# Editing a minibinder against an addiction module protein

Our target was an addiction module protein from Candidatus Kaiserbacteria.

Target sequence: MTKTISLVLKKISKLPLATQDEIGFEILDRIAAWEELREKIAVGIRELDAGLGRPLNRKTLIAEFRKRHAKRKK

Starting binder: SSSEAQERAFSFLRRAADFIDEAAERLGEGADEFVDRQYERLIRAAERAIGDPEEVRRIARRALEEILEEI

A model of the two together, with the target as the first chain:
């Protein structure tokens, strides 16, 4: 457990109980989203190992990747 | 055919890119170097791996494994 998380828990414990629950549910939702992503990736690896997928055009794919990559650099 | 197998292998790269984008959203700006490295890997694979669908699949698989290690 990091020092930041320990501090967060100490601060949350002093808030009204309803506020503690609101924050707790937001944290649980975020954790669930991370767990869902890990599960999706695990499934994706199994699909790759099984050779599953739809054909894609190479040049279209490269253009799409360059567009996505450039968008993130903004 | 081998052409269809190659085109199907490209779907693995696209799926890896989808996961890279989703992971980057959760990791924020601290993951910019990781994201750039993964996209360069995928672009290189698409440009260079025309003749070997199995190599493309291995590259996509490695990208997914690195995302799991990052998150």
């Amino acid at each position: 457990m990091t020092k930041t998380i320990s501090l967060v828990l100490k601060k949350i414990s002093k808030l009204p109980l309803a506020t503690q629950d609101e924050i707790g549910f937001e944290i649980l939702d975020r954790i669930a989203a991370w767990e869902e992503l890990r599960e999706k990736i695990a499934v994706g690896i199994r699909e790759l190992d099984a050779g599953l997928g739809r054909p894609l055009n190479r040049k279209t794919l490269i253009a799409e990747f360059r567009k996505r990559h450039a968008k993130r650099k903004k | 055919s081998s052409s269809e197998a190659q085109e199907r292998a490209f779907s693995f790269l696209r799926r890896a890119a989808d996961f890279i984008d989703e992971a980057a959203e959760r990791l924020g700006e601290g993951a910019d170097e990781f994201v750039d490295r993964q996209y360069e890997r995928l672009i290189r694979a698409a440009e260079r791996a025309i003749g070997d669908p199995e190599e493309v699949r291995r590259i996509a698989r490695r990208a997914l494994e690195e995302i799991l290690e990052e998150i």

Every structure and outcome here was predicted by computer, and none was checked by experiment.

## E47->P and R61->K

We began with two edits. Binder E47, on helix 2, touched target R58 and I62 and formed a salt bridge with R66. Binder R61, on helix 3, met target I45 and D49.

The mutant was predicted to stick worse than the incumbent, our best design so far, here the starting binder. Lysine kept the arginine's contacts, while proline held none steadily. That made the helix-disrupting proline the likelier culprit, though it was never tried alone.

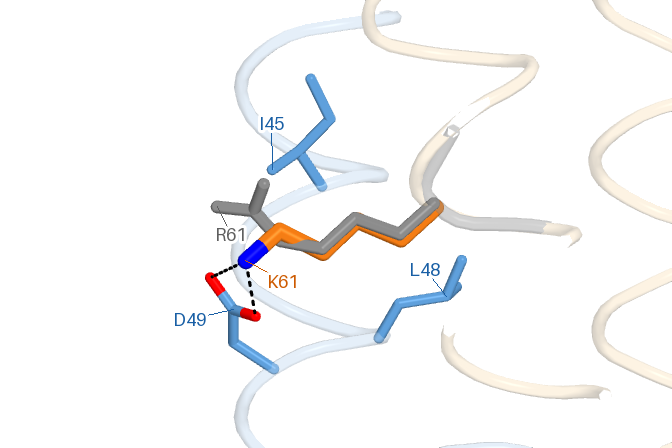
R61->K beside target I45, L48 and D49, with the old side chain gray, the new one orange and target residues blue. Throughout, dashed lines are the polar contacts of just the one model drawn; the text goes by what most predictions agree on, which may be fewer bonds.

## F10->Y

On helix 1, binder F10 rested against target R58 and L61. Tyrosine versus the incumbent: equivalent in predicted binding. It kept both partners, so the added hydroxyl apparently offered little.

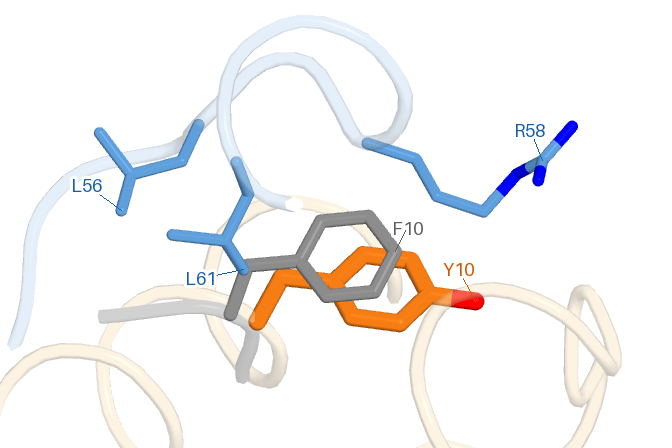
F10->Y beside target L56, R58 and L61.

## F10->L

What about leucine in that same spot, against target R58 and L61? Carrying it, the binder was expected to bind more strongly, and it became the incumbent. Leucine kept both contacts and added target L56. Perhaps a branched side chain fitted among these leucines better than a flat ring.

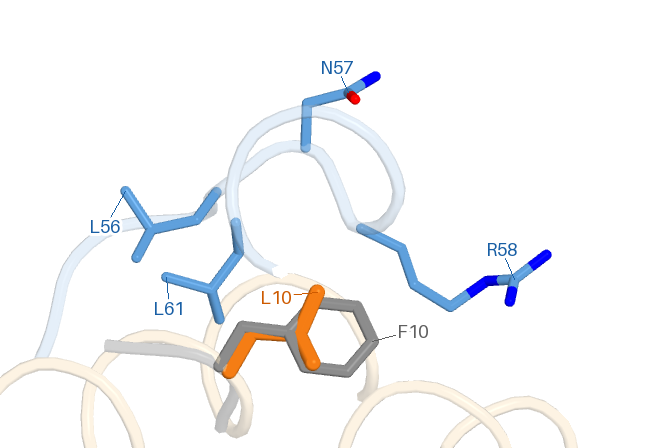
F10->L beside target L56, R58 and L61.

## R26->E

Next came a charge reversal at binder R26, which lay against target L37. This mutant was predicted to stick as well as the incumbent and was not kept. Glutamate touched target W34 and made a backbone hydrogen bond with R30, suggesting that positive charge was dispensable here.

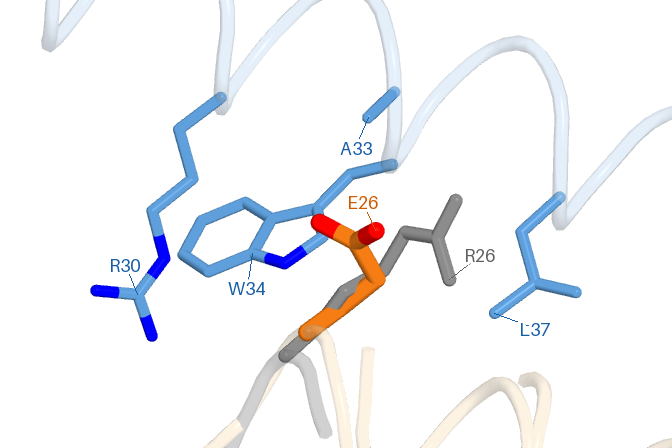
R26->E beside target R30, W34 and L37.

## E4->Y

Binder E4, near the start of helix 1, only grazed target P55. Tyrosine versus the incumbent: equivalent, as modelled. The ring settled against that proline, but this peripheral contact seemed to add little.

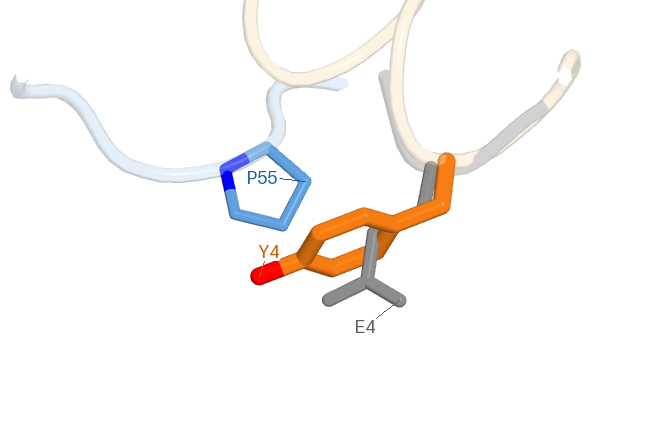
E4->Y beside target P55.

## D18->Q and E47->I

Binder D18 formed a salt bridge with target R68, while binder E47 paired with target R66 and touched I62. With both replaced, the binder was expected to be weaker than the incumbent. Isoleucine still touched target I62, but both salt bridges vanished. Their loss plausibly hurt, though we could not separate the edits.

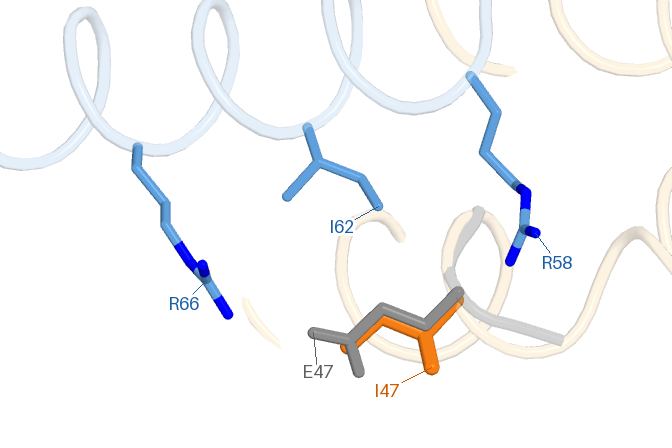
E47->I beside target R58, I62 and R66.

## F19->D and E29->P

Binder F19, on helix 1, leaned on target K40 and I41, and binder E29, on helix 2, had no lasting target contact. The mutant was predicted to stick better than the incumbent, so both edits went forward.

Aspartate stayed against target K40, proline remained out of contact, and binder S11 gained a hydrogen bond to the backbone of target R54. An acid may have suited the lysine, or proline the start of a helix, but neither edit was isolated.

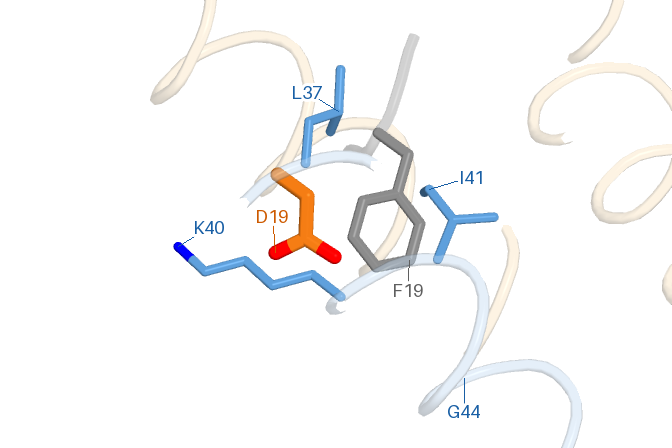
F19->D beside target L37, K40 and I41.

## A16->M

Binder A16 scarcely reached target I41. Methionine versus the incumbent: weaker predicted binding. It did pack against that isoleucine, but binder E7 and R8 lost contacts along the target's loop and at R58. The extra bulk may have nudged helix 1.

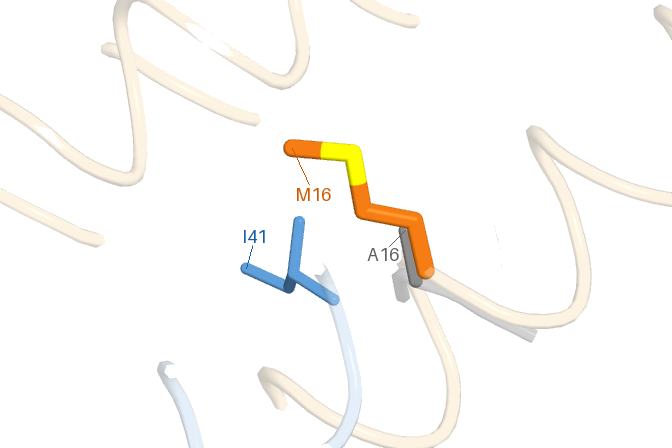
A16->M beside target I41.

## A17->D

One position along, binder A17 sat against target F65. Carrying aspartate, the binder was expected to be far weaker than the incumbent. Yet it gained a salt bridge with target R68 and a hydrogen bond to H69. Pressing a charge against a hydrophobic ring probably cost more than those bonds repaid.

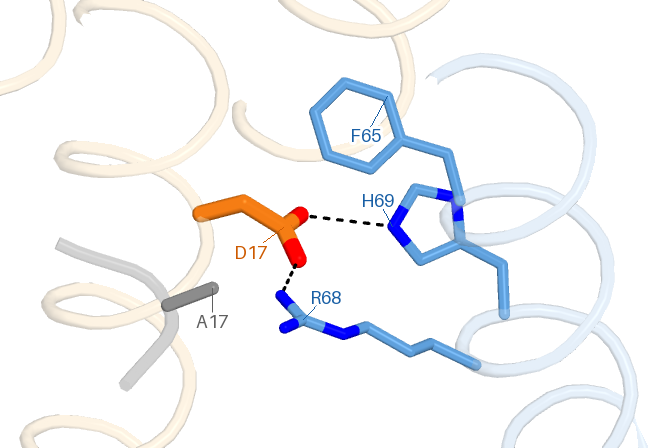
A17->D beside target F65, R68 and H69.

## R14->A and D32->S

Binder R14 touched target L56 and paired with E64, while binder D32 paired with target R72. This mutant was predicted to stick far worse than the incumbent. Alanine only brushed the target, and serine had no stable partner. The lost packing and salt bridges offered a likely explanation, with each edit's share unknown.

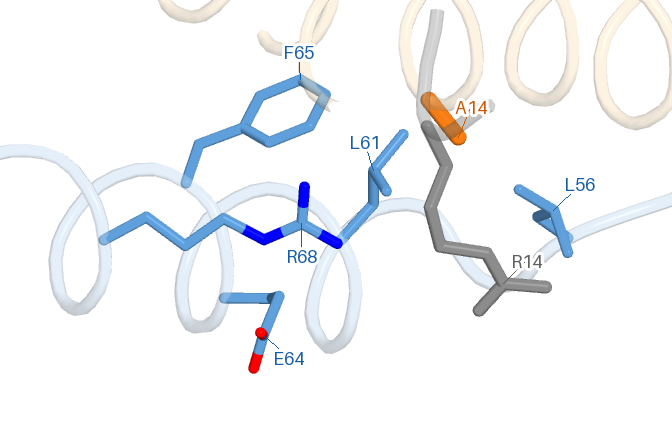
R14->A beside target L56, L61 and E64.

## R26->G

By now, binder R26 formed salt bridges with target D29 and E36 and touched A33. Glycine versus the incumbent: far weaker, as computed. It merely skimmed target R30 and W34. Since glutamate had been tolerated earlier, the likelier problem was losing side-chain reach and helix stability, rather than positive charge.

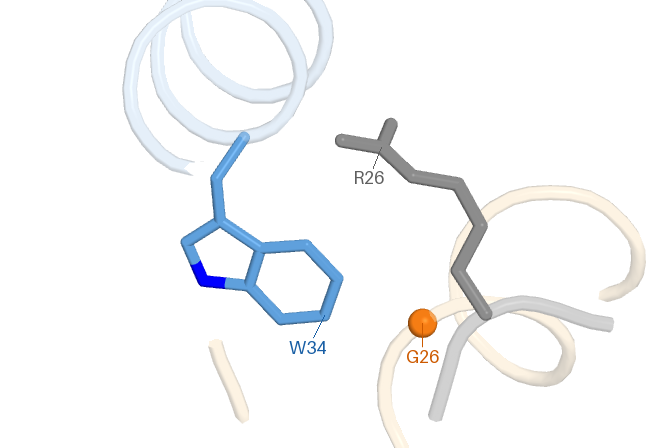
R26->G near target W34, with the old binder laid onto the new pose.

## L27->F and E47->N

Binder L27 lay against target A33 and W34, and binder E47 still met target I62 and R66. With these edits, the binder was expected to be much weaker than the incumbent. Phenylalanine reached target W34 and L37, while asparagine hardly engaged anything. Again suspicion fell on the lost salt bridge, though the larger ring might also have hurt.

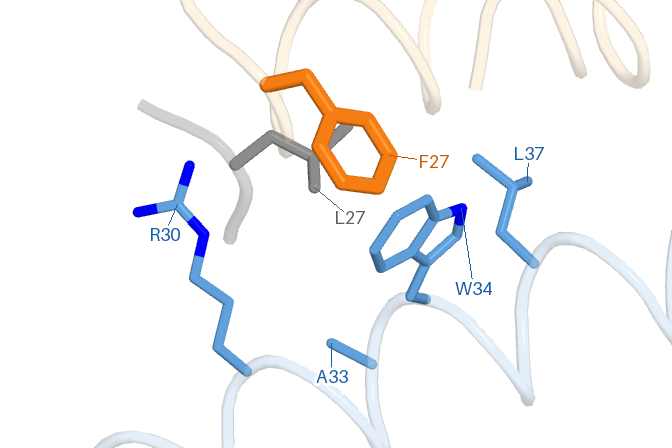
L27->F beside target A33, W34 and L37.

## I43->W

On helix 2, binder I43 covered target F65 and R66. The tryptophan mutant was predicted to stick as well as the incumbent, which stayed. The partners were unchanged, suggesting room for bulk but no reward for it.

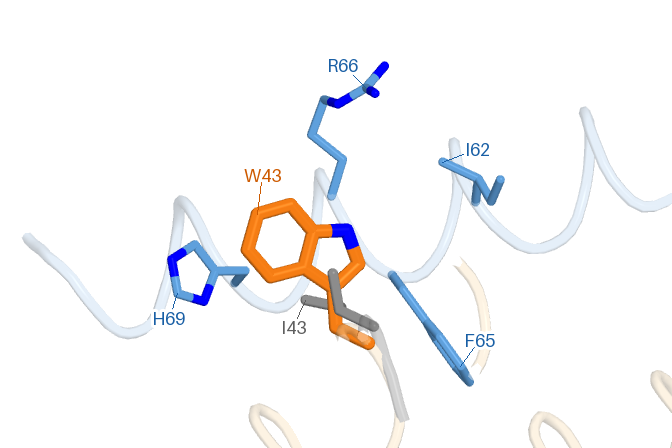
I43->W beside target F65 and R66.

## A9->P and V35->I

Binder A9 touched target L48, and binder V35 touched target R72. Carrying both edits, the binder was expected to be stronger, and it became the incumbent.

Proline had only a glancing contact with target L48, and isoleucine stayed against R72. Elsewhere, backbone hydrogen bonds appeared with target W34 and R58. The local contacts did not explain the gain, and neither edit could take the credit alone.

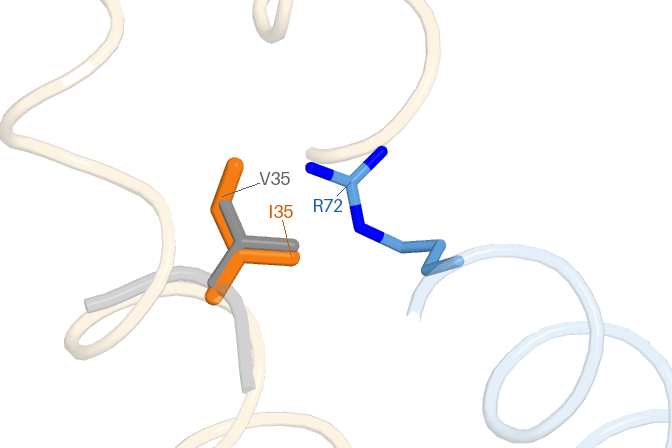
V35->I beside target R72.

## R26->N and P29->V

Binder R26 still engaged target D29, A33 and E36, while binder P29 just brushed target R30. The mutant was predicted to stick far worse than the incumbent. Asparagine lost the salt bridges, and valine found no steady partner. This fitted a need for a long, helix-friendly residue at position 26, although removing the proline could also have mattered.

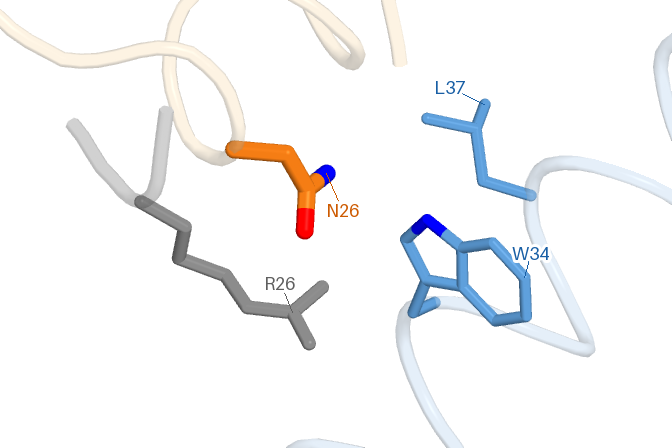
R26->N near target W34 and L37, with the old binder laid onto the new pose.

## L13->Q

Binder L13 packed against target F65. Glutamine versus the incumbent: far weaker predicted binding. The complex could not be placed reliably, so we had no new contacts to read. A polar amide probably suited this hydrophobic patch poorly.

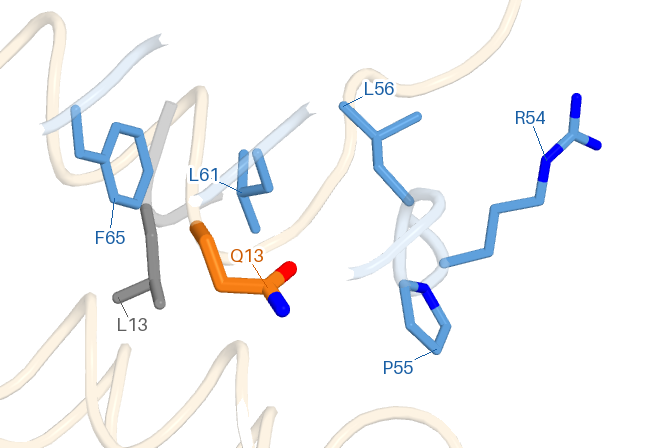
L13->Q with target L56, L61 and F65.

## R15->H and A49->R

Binder R15 formed a salt bridge with the target's E47, and binder A49, in a loop, grazed target R58. With these edits, the binder was expected to be far weaker than the incumbent.

Histidine hydrogen-bonded to target G44 and E47 without keeping the salt bridge, and the new arginine pressed against target R58. The lost charge pair, the repulsion between arginines, or both could have been responsible.

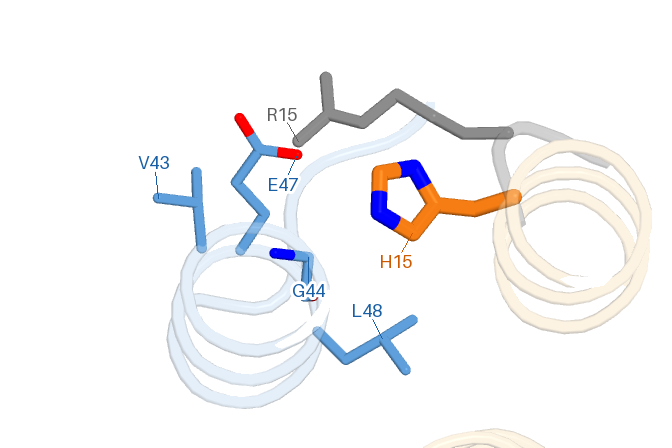
R15->H beside target G44, E47 and L48.

## E7->N and I71->L

Binder E7 touched target P55 and L56, sharing a backbone hydrogen bond with the latter. Binder I71 met target W34, L37 and R38.

This mutant was predicted to stick as well as the incumbent and was not kept. Asparagine made only faint contact, while leucine kept the packing but lost a backbone hydrogen bond to target R38. Both ends of the binder seemed fairly forgiving.

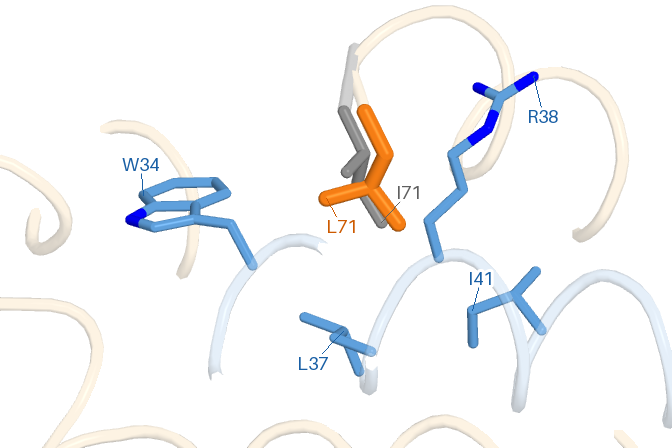
I71->L beside target W34, L37 and R38.

## The design with A9->P, F10->L, F19->D, E29->P and V35->I

The best design carried these five edits and was predicted to bind far better than the starting binder, with a confidently modelled interface.

Final binder: SSSEAQERPLSFLRRAADDIDEAAERLGPGADEFIDRQYERLIRAAERAIGDPEEVRRIARRALEEILEEI

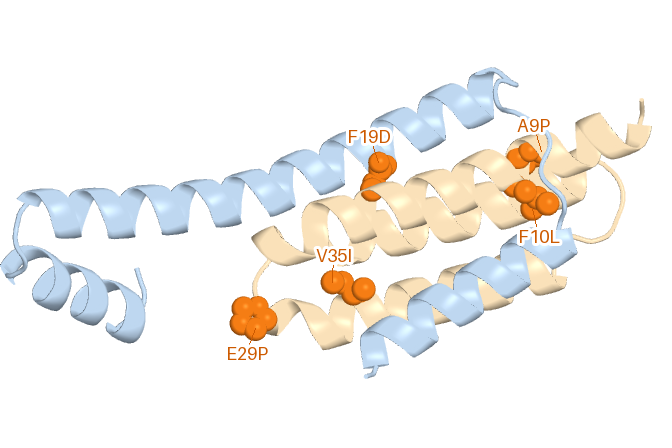
The final complex, with the target pale blue, the binder pale orange and side chains changed from the start as orange spheres.

So what did this target want? The predictions favored nonpolar side chains against target F65, particularly binder L13 and A17, with either isoleucine or tryptophan at 43. At binder position 10, beside target L56 and R58, leucine did better than the aromatic rings.

Around that packing, they favored complementary charges: binder acids at 18, 32 and 47 facing target R68, R72 and R66, and binder arginines at 14 and 15. That evidence came from paired edits, as did the support for binder P9, D19, P29 and I35. Binder position 26 seemed to need a long, helix-friendly side chain, with either charge tolerated when compared.

The predictions argued against polar residues facing target F65, extra bulk at binder position 16, short residues at 26 and, less certainly, a positive charge beside target R58. New contacts alone were no guarantee of stronger predicted binding.